Redesigning a minibinder against a dinitrogenase iron-molybdenum cofactor biosynthesis domain-containing protein

The target is a dinitrogenase iron-molybdenum cofactor biosynthesis domain-containing protein.

Target sequence: MKICITSSGENLNSDIDPRFGRCNFFIFYDTDTKQYEAVENFWKEASGGAGIQAAQFVIQKGVKKVFTGRVGANAEMVLRKAGIEIVEASGKVDDIIKNC

Starting binder sequence: HHPMSAREREKLRMKEMMVDRYLELVFLMNEEIKRDGSEELEKALKEFIDRFSRMMDAVDDAPQ

The two are predicted to dock like this:
Amino acid sequence: MKICITSSGENLNSDIDPRFGRCNFFIFYDTDTKQYEAVENFWKEASGGAGIQAAQFVIQKGVKKVFTGRVGANAEMVLRKAGIEIVEASGKVDDIIKNC
Amino acid sequence: HHPMSAREREKLRMKEMMVDRYLELVFLMNEEIKRDGSEELEKALKEFIDRFSRMMDAVDDAPQ
């Protein structure tokens, strides 16, 4: 299963970034292969549309769950209708990964 | 704290219908890209996603 965690940095010891659409990094983790990818958020400083753009990016990565803090209403609607579960999380990225 | 107004509920319903159609279209376009591999189609899809994002914001900002 593939998951996404919004992160302040690219490393697994980074803090979870509470902002979905404007987080610093997306961490994509595959719970089956135990491999991860850190991708800098292209939309973190966009003038508008960051939430939906980030949501579509996550959808295209094929994740089933997003671990994050605040999600804008439009981004939330897109994610949920795409069948992606949103899990409110805080603390360290690797704490999420350890529990997988 | 305040219940959503009738106007706000109308906008929410419109956005929900828009998102349903958006996801259907994006799914169909991605299926065709997998078959065809067209760079033009990939570019068109990226432009569509950008415009859709702006349309959703415009619904929120509509004065009525």
């Amino acid at each position: 299963m593939k998951i996404c965690i919004t992160s302040s940095g690219e490393n697994l010891n980074s803090d979870i970034d509470p902002r979905f659409g404007r987080c610093n990094f997306f961490i994509f983790y595959d719970t089956d292969t135990k491999q991860y990818e850190a991708v800098e958020n292209f939309w973190k400083e966009a003038s508008g549309g960051a939430g939906i753009q980030a949501a579509q990016f996550v959808i295209q990565k094929g994740v089933k769950k997003v671990f994050t803090g605040r999600v804008g209403a439009n981004a939330e609607m897109v994610l949920r209708k795409a069948g992606i579960e949103i899990v409110e999380a805080s603390g360290k990225v690797d704490d999420i990964i350890k529990n997988c | 704290h305040h219940p959503m107004s009738a106007r706000e509920r109308e906008k929410l319903r419109m956005k929900e219908m828009m998102v349903d159609r958006y996801l259907e279209l994006v799914f169909l376009m991605n299926e065709e890209i997998k078959r065809d591999g067209s760079e033009e189609l990939e570019k068109a899809l990226k432009e569509f996603i950008d415009r859709f994002s702006r349309m959703m914001d415009a619904v929120d900002d509509a004065p009525q």

All structures here are predicted, and every binding outcome is computed from them rather than measured.

Step 1. The binder takes three replacements: Tyr22 to Arg and Val26 to Ser in its first helix, and Met56 to Leu in its second. Tyr22 hydrogen-bonds to target Gln56, Val26 grazes that residue, and Met56 rests against target Ile52 and Asn74. The predicted binding call is a large loss, so the starting sequence remains the working design. The variant cannot be placed reliably on the target, and no single replacement can be blamed.

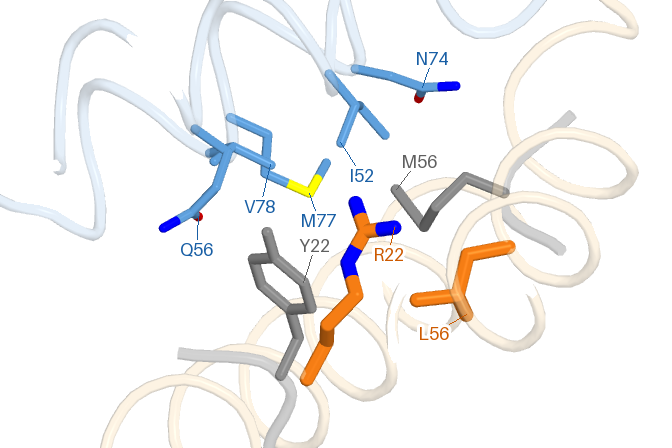
Tyr22 to Arg and Met56 to Leu are overlaid on the earlier pose near target Ile52, Gln56 and Asn74, with old side chains gray, new ones orange and target residues blue. Throughout, dashed lines are the polar contacts of just the one model drawn; the text follows the consensus of the predictions, so the two can differ.

Step 2. Binder Phe27 to Arg changes a first-helix residue with no lasting target contact. The computed affinity about equals that of the working design, which keeps Phe27. Arginine finds no steady partner either, and new contacts elsewhere, with target Gly49 and Ser47, bring no evident benefit.

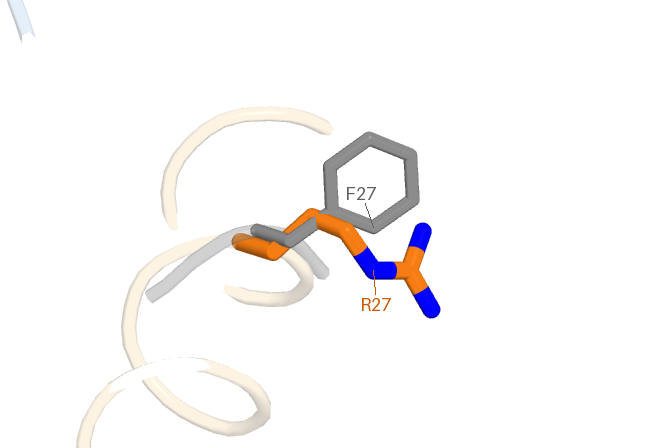
Phe27 to Arg is shown with no target residue close enough to draw.

Step 3. Binder Tyr22 to Trp enlarges the ring that lies against target Gln56 and hydrogen-bonds to it. Next to the working design, the variant is predicted to bind far worse, and it is dropped. Tryptophan reaches target Ile52, Gln56 and Val78 but loses the hydrogen bond. In this setting, broader contact apparently cannot replace the fit of tyrosine.

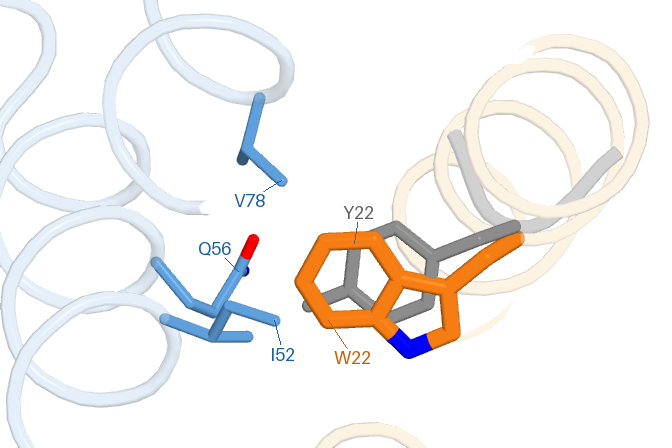
Tyr22 to Trp is shown beside target Ile52, Gln56 and Val78.

Step 4. Tyr22 to Trp returns, joined by Asp50 to Leu and Ser53 to Ala in the binder's second helix. Tyr22 bonds to target Gln56, Asp50 skims target Gln53, and Ser53 meets target Ile52. Calculations indicate that the combination disfavors complex formation, so it is set aside. Leu50 settles against target Gln53 and Ala53 adds target Gly49, while binder Leu23 loses target Ala82. The loss is smaller than with tryptophan alone, suggesting that one or both added replacements compensate.

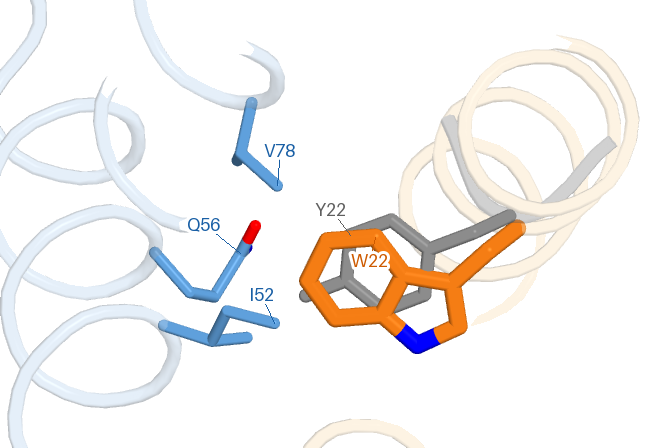
Tyr22 to Trp appears with target Ile52, Gln56 and Val78.

Step 5. The binder's first helix receives Leu12 to Ala, Asp20 to Glu and Tyr22 to Phe. Leu12 brushes target Met77, Asp20 forms a salt bridge with target Lys81, and Tyr22 bonds to target Gln56. Predicted affinity goes down, and the working design stands. The longer Glu20 loses the salt bridge, and Phe22, lacking a hydroxyl, lies against target Ile52 without the hydrogen bond. Either missing polar link could explain the decline.

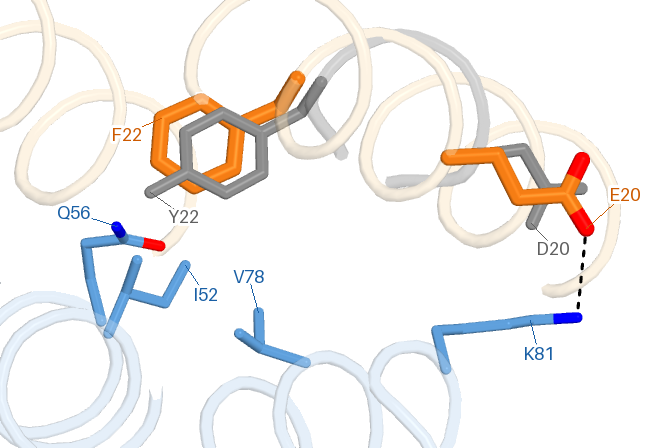
Tyr22 to Phe and Asp20 to Glu are shown with target Ile52, Gln56, Val78 and Lys81.

Step 6. Binder Ile49 to Met alters a second-helix residue that presses on target Gln56. The variant's affinity is estimated to be far lower than that of the working design, so Ile49 stays. Methionine touches the same residue, and the contacts do not explain the loss. A compact, branched side chain may fit here better than a long, flexible one.

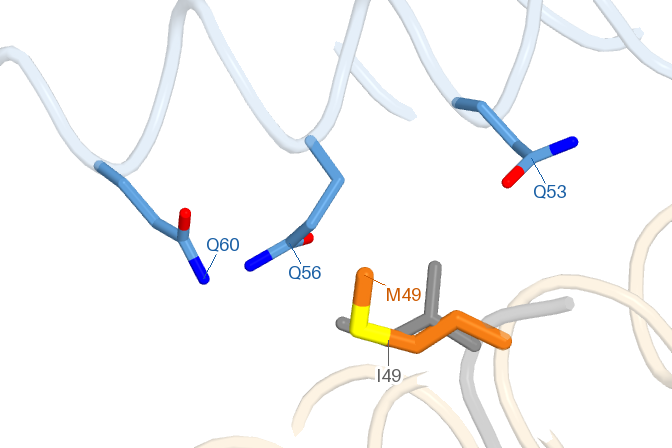
Ile49 to Met is shown near target Gln53, Gln56 and Gln60.

Step 7. This step combines binder Leu12 to Glu, Leu23 to Gln and Val26 to Ile. Leu23 sits against target Lys81 and Ala82, while Leu12 and Val26 only graze target Met77 and Gln56, respectively. The computed binding call is a large loss, and none is kept. Glu12 now leans on target Met77, and Gln23 trades leucine's packing for a hydrogen bond to the backbone of target Val78. Placing a polar group at a nonpolar contact is a plausible cost, though it is not tested alone.

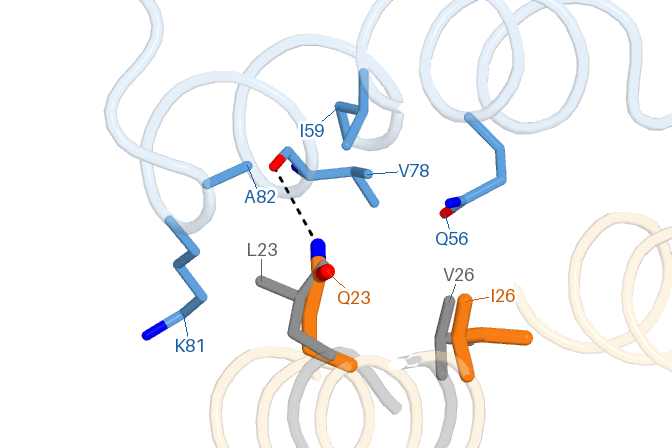
Leu23 to Gln and Val26 to Ile are shown with target Gln56, Val78, Lys81 and Ala82.

Step 8. Binder Asp57 to Ala trims a second-helix residue in faint contact with target Gly49 and Asn74. The modelled affinity roughly matches that of the working design, which is retained. Alanine still brushes target Asn74, so the carboxylate seems to contribute little.

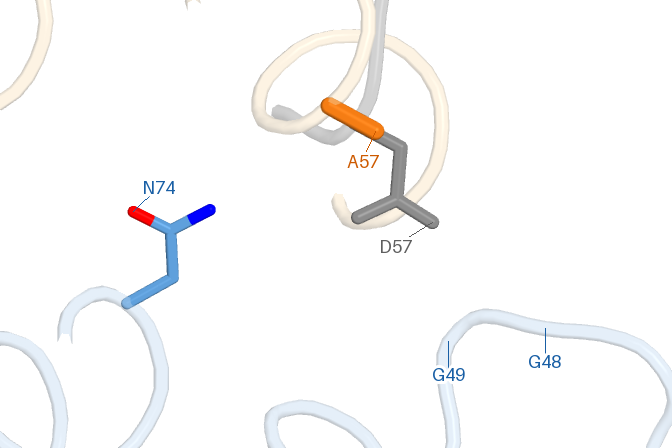
Asp57 to Ala is shown near target Gly48, Gly49 and Asn74.

Step 9. Binder Glu16 to Leu removes a first-helix charge lying against target Met77 and Lys81. Next to the working design, the variant is expected to bind worse, so Glu16 remains. Leucine touches both of the same residues. The cost may be lost attraction to the positive lysine, although glutamate shows no salt bridge to it.

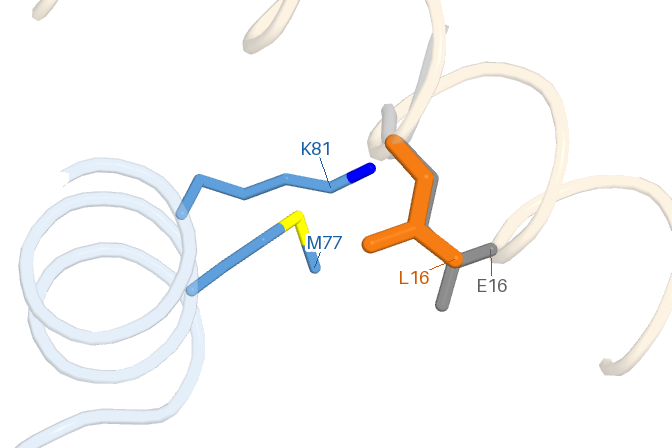
Glu16 to Leu is shown beside target Met77 and Lys81.

Step 10. Binder Arg7 to Ile, Met17 to Arg and Leu41 to Ala span both helices, at positions without steady target contact. Calculations indicate that the set is neutral toward complex formation, and it is not adopted. The new side chains also stay clear of the target, which probably explains the indifference.

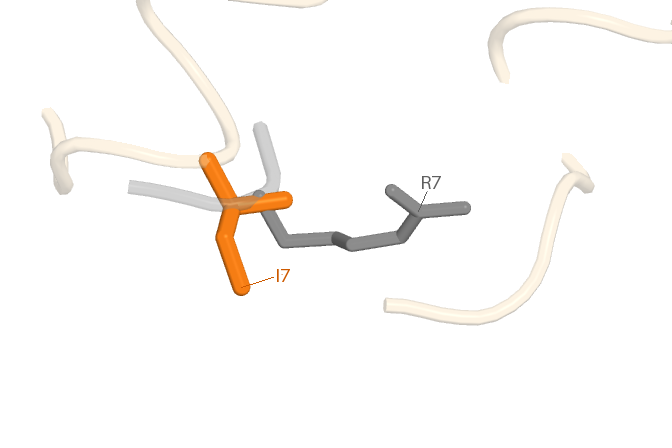
Arg7 to Ile is shown with no target residue within drawing range.

Step 11. Binder Asp50 to Gln puts a longer, neutral amide in place of an acid that scarcely reaches target Gln53. Predicted affinity goes up, and Gln50 enters the working design. It rests against target Gln53, as binder Ile49 now does too. Either the extra reach or the removal of charge could account for the gain.

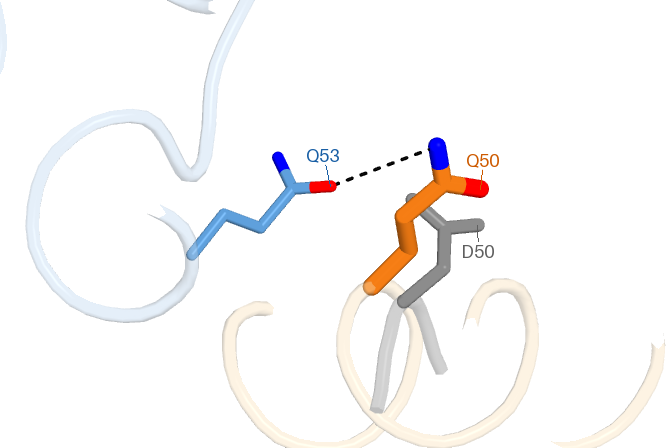
Asp50 to Gln is shown beside target Gln53.

Step 12. The binder's first helix takes Lys15 to Glu, Tyr22 to Arg and Leu23 to Pro. Lys15 hydrogen-bonds to target Asn74 and lies along Met77, Tyr22 bonds to target Gln56, and Leu23 meets target Lys81 and Ala82. The variant's affinity is estimated to be far lower than that of the working design, and it is discarded. No trustworthy arrangement of the complex emerges. Proline may distort the helix while the other replacements remove hydrogen bonds, but their effects cannot be separated.

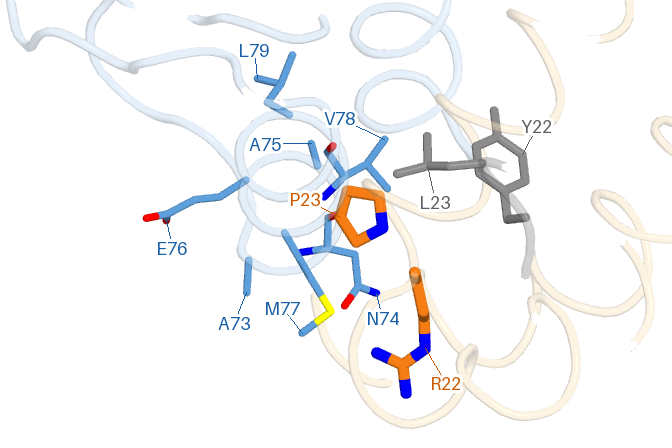
Leu23 to Pro and Tyr22 to Arg are overlaid on the earlier pose near target Asn74, Met77 and Val78.

Step 13. Binder Asn30 to Ile, in the first helix, accompanies Ile49 to Thr and Ser53 to Ala. Asn30 hydrogen-bonds to target Gln60, Ile49 touches target Gln53 and Gln56, and Ser53 meets target Ile52. The predicted binding call is a gain, and all three join the working design. Ile30 lies against target Gln60, Thr49 adds target Ile52, and Ala53 adds the target's loop residue Gly49. Binder Phe27 now reaches target Ile59 and Ala82, and binder Leu45 meets target Gln56, while Tyr22 gives up its bond and packing there. Smaller second-helix side chains may let the helices settle differently, but the credit belongs to the group.

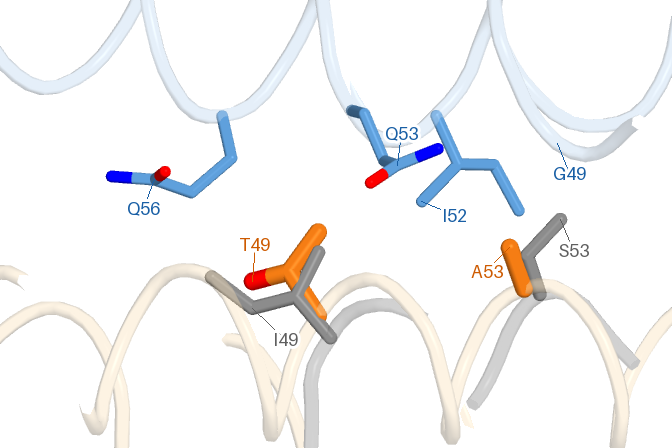
Ile49 to Thr and Ser53 to Ala are shown with target Gly49, Ile52, Gln53 and Gln56.

Step 14. Binder Lys46 to Gln neutralizes a second-helix residue that just skims target Gln53. The computed affinity about equals that of the working design, which keeps Lys46. Glutamine makes the same glancing contact, suggesting that this charge matters little.

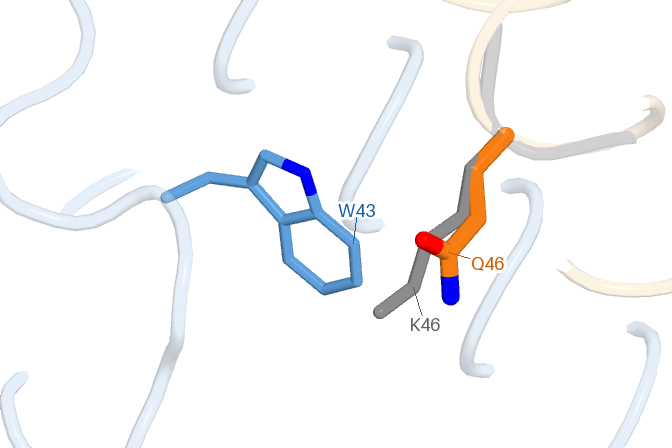
Lys46 to Gln is shown near target Trp43.

Step 15. Binder Lys43 to Ala shortens a second-helix side chain with no consistent target partner. Next to the working design, the variant is predicted to bind about equally well, and it is not carried forward. Alanine has no partner either, as expected for a position outside the interface.

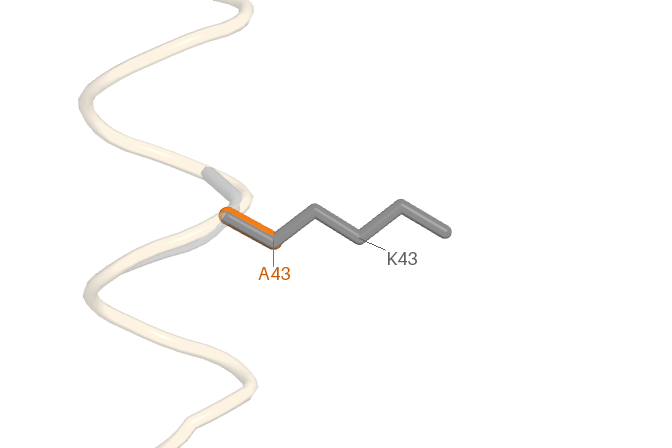
Lys43 to Ala is shown with no target residue near enough to include.

Step 16. Binder Tyr22 to Trp comes with Met55 to Gln and Asp61 to Ala in the second helix. Tyr22 by now only brushes target Gln56 and Val78, and the other two lack steady contacts. Calculations indicate that the set is neutral toward complex formation, so the working design stands. Trp22 lies against both target residues, and binder Thr49 gains a hydrogen bond to target Gln56. Unlike in step 3, tyrosine has no hydrogen bond to lose, which may be why tryptophan is tolerated, though the companion replacements could contribute.

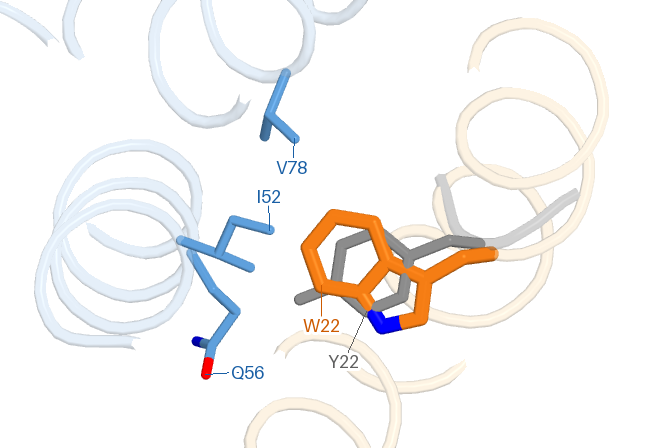
Tyr22 to Trp is drawn with target Ile52, Gln56 and Val78.

Step 17. Binder Gln50 to Ser shortens the side chain resting on target Gln53. Predicted affinity stays about level, and Gln50 is retained. Serine hardly reaches that residue, which hints that the gain in step 11 owes more to removing aspartate than to glutamine's length.

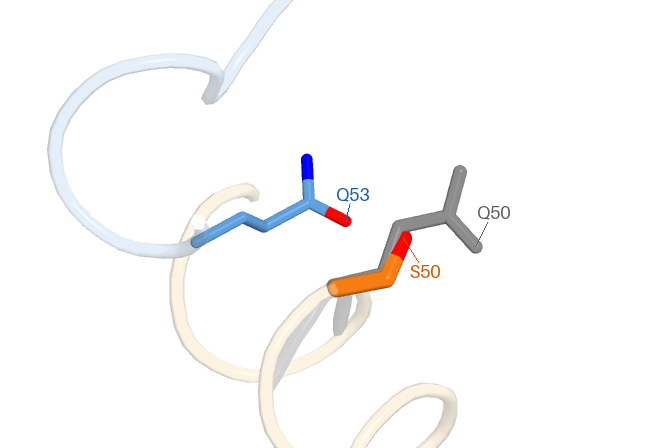
Gln50 to Ser is shown beside target Gln53.

The best design overall comes from step 13 and is predicted to bind better than the start, with a confidently modelled interface. It carries Asn30 to Ile, Ile49 to Thr, Asp50 to Gln and Ser53 to Ala.

Final binder sequence: HHPMSAREREKLRMKEMMVDRYLELVFLMIEEIKRDGSEELEKALKEFTQRFARMMDAVDDAPQ

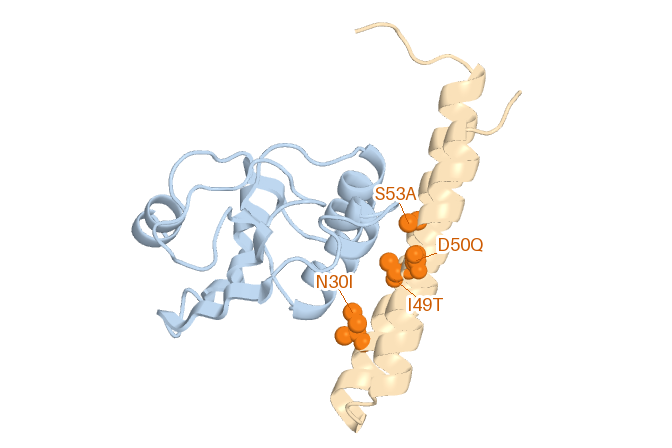
The final complex shows the target in pale blue and the binder in pale orange, with side chains that differ from the start as orange spheres.

The predictions favor a binder that covers this largely helical site with close packing and a few polar links. On the first helix, Lys15 bonds to target Asn74, the acidic Glu16 and Asp20 meet target Lys81, and the nonpolar Val19 and Leu23 cover target Met77, Val78, Lys81 and Ala82. Binder Phe27 and Ile30 extend that cover to target Ile59 and Gln60.

On the second helix, the favored combination has a compact, branched residue at binder position 49, an uncharged one at 50 and a small one at 53. Binder Leu45 meets target Gln56, the hydrophobic Phe52 and Met56 cover target Ile52, and Asp60 bonds to target Asn74.

The predictions argue against leucine at binder position 16, methionine at 49, and replacing Tyr22 while it holds its hydrogen bond. Less certainly, because these were tried only in groups, they discourage lengthening Asp20 or putting glutamine or proline at position 23. Extra contacts alone do not ensure better predicted binding, so each replacement needs judging in the design that carries it.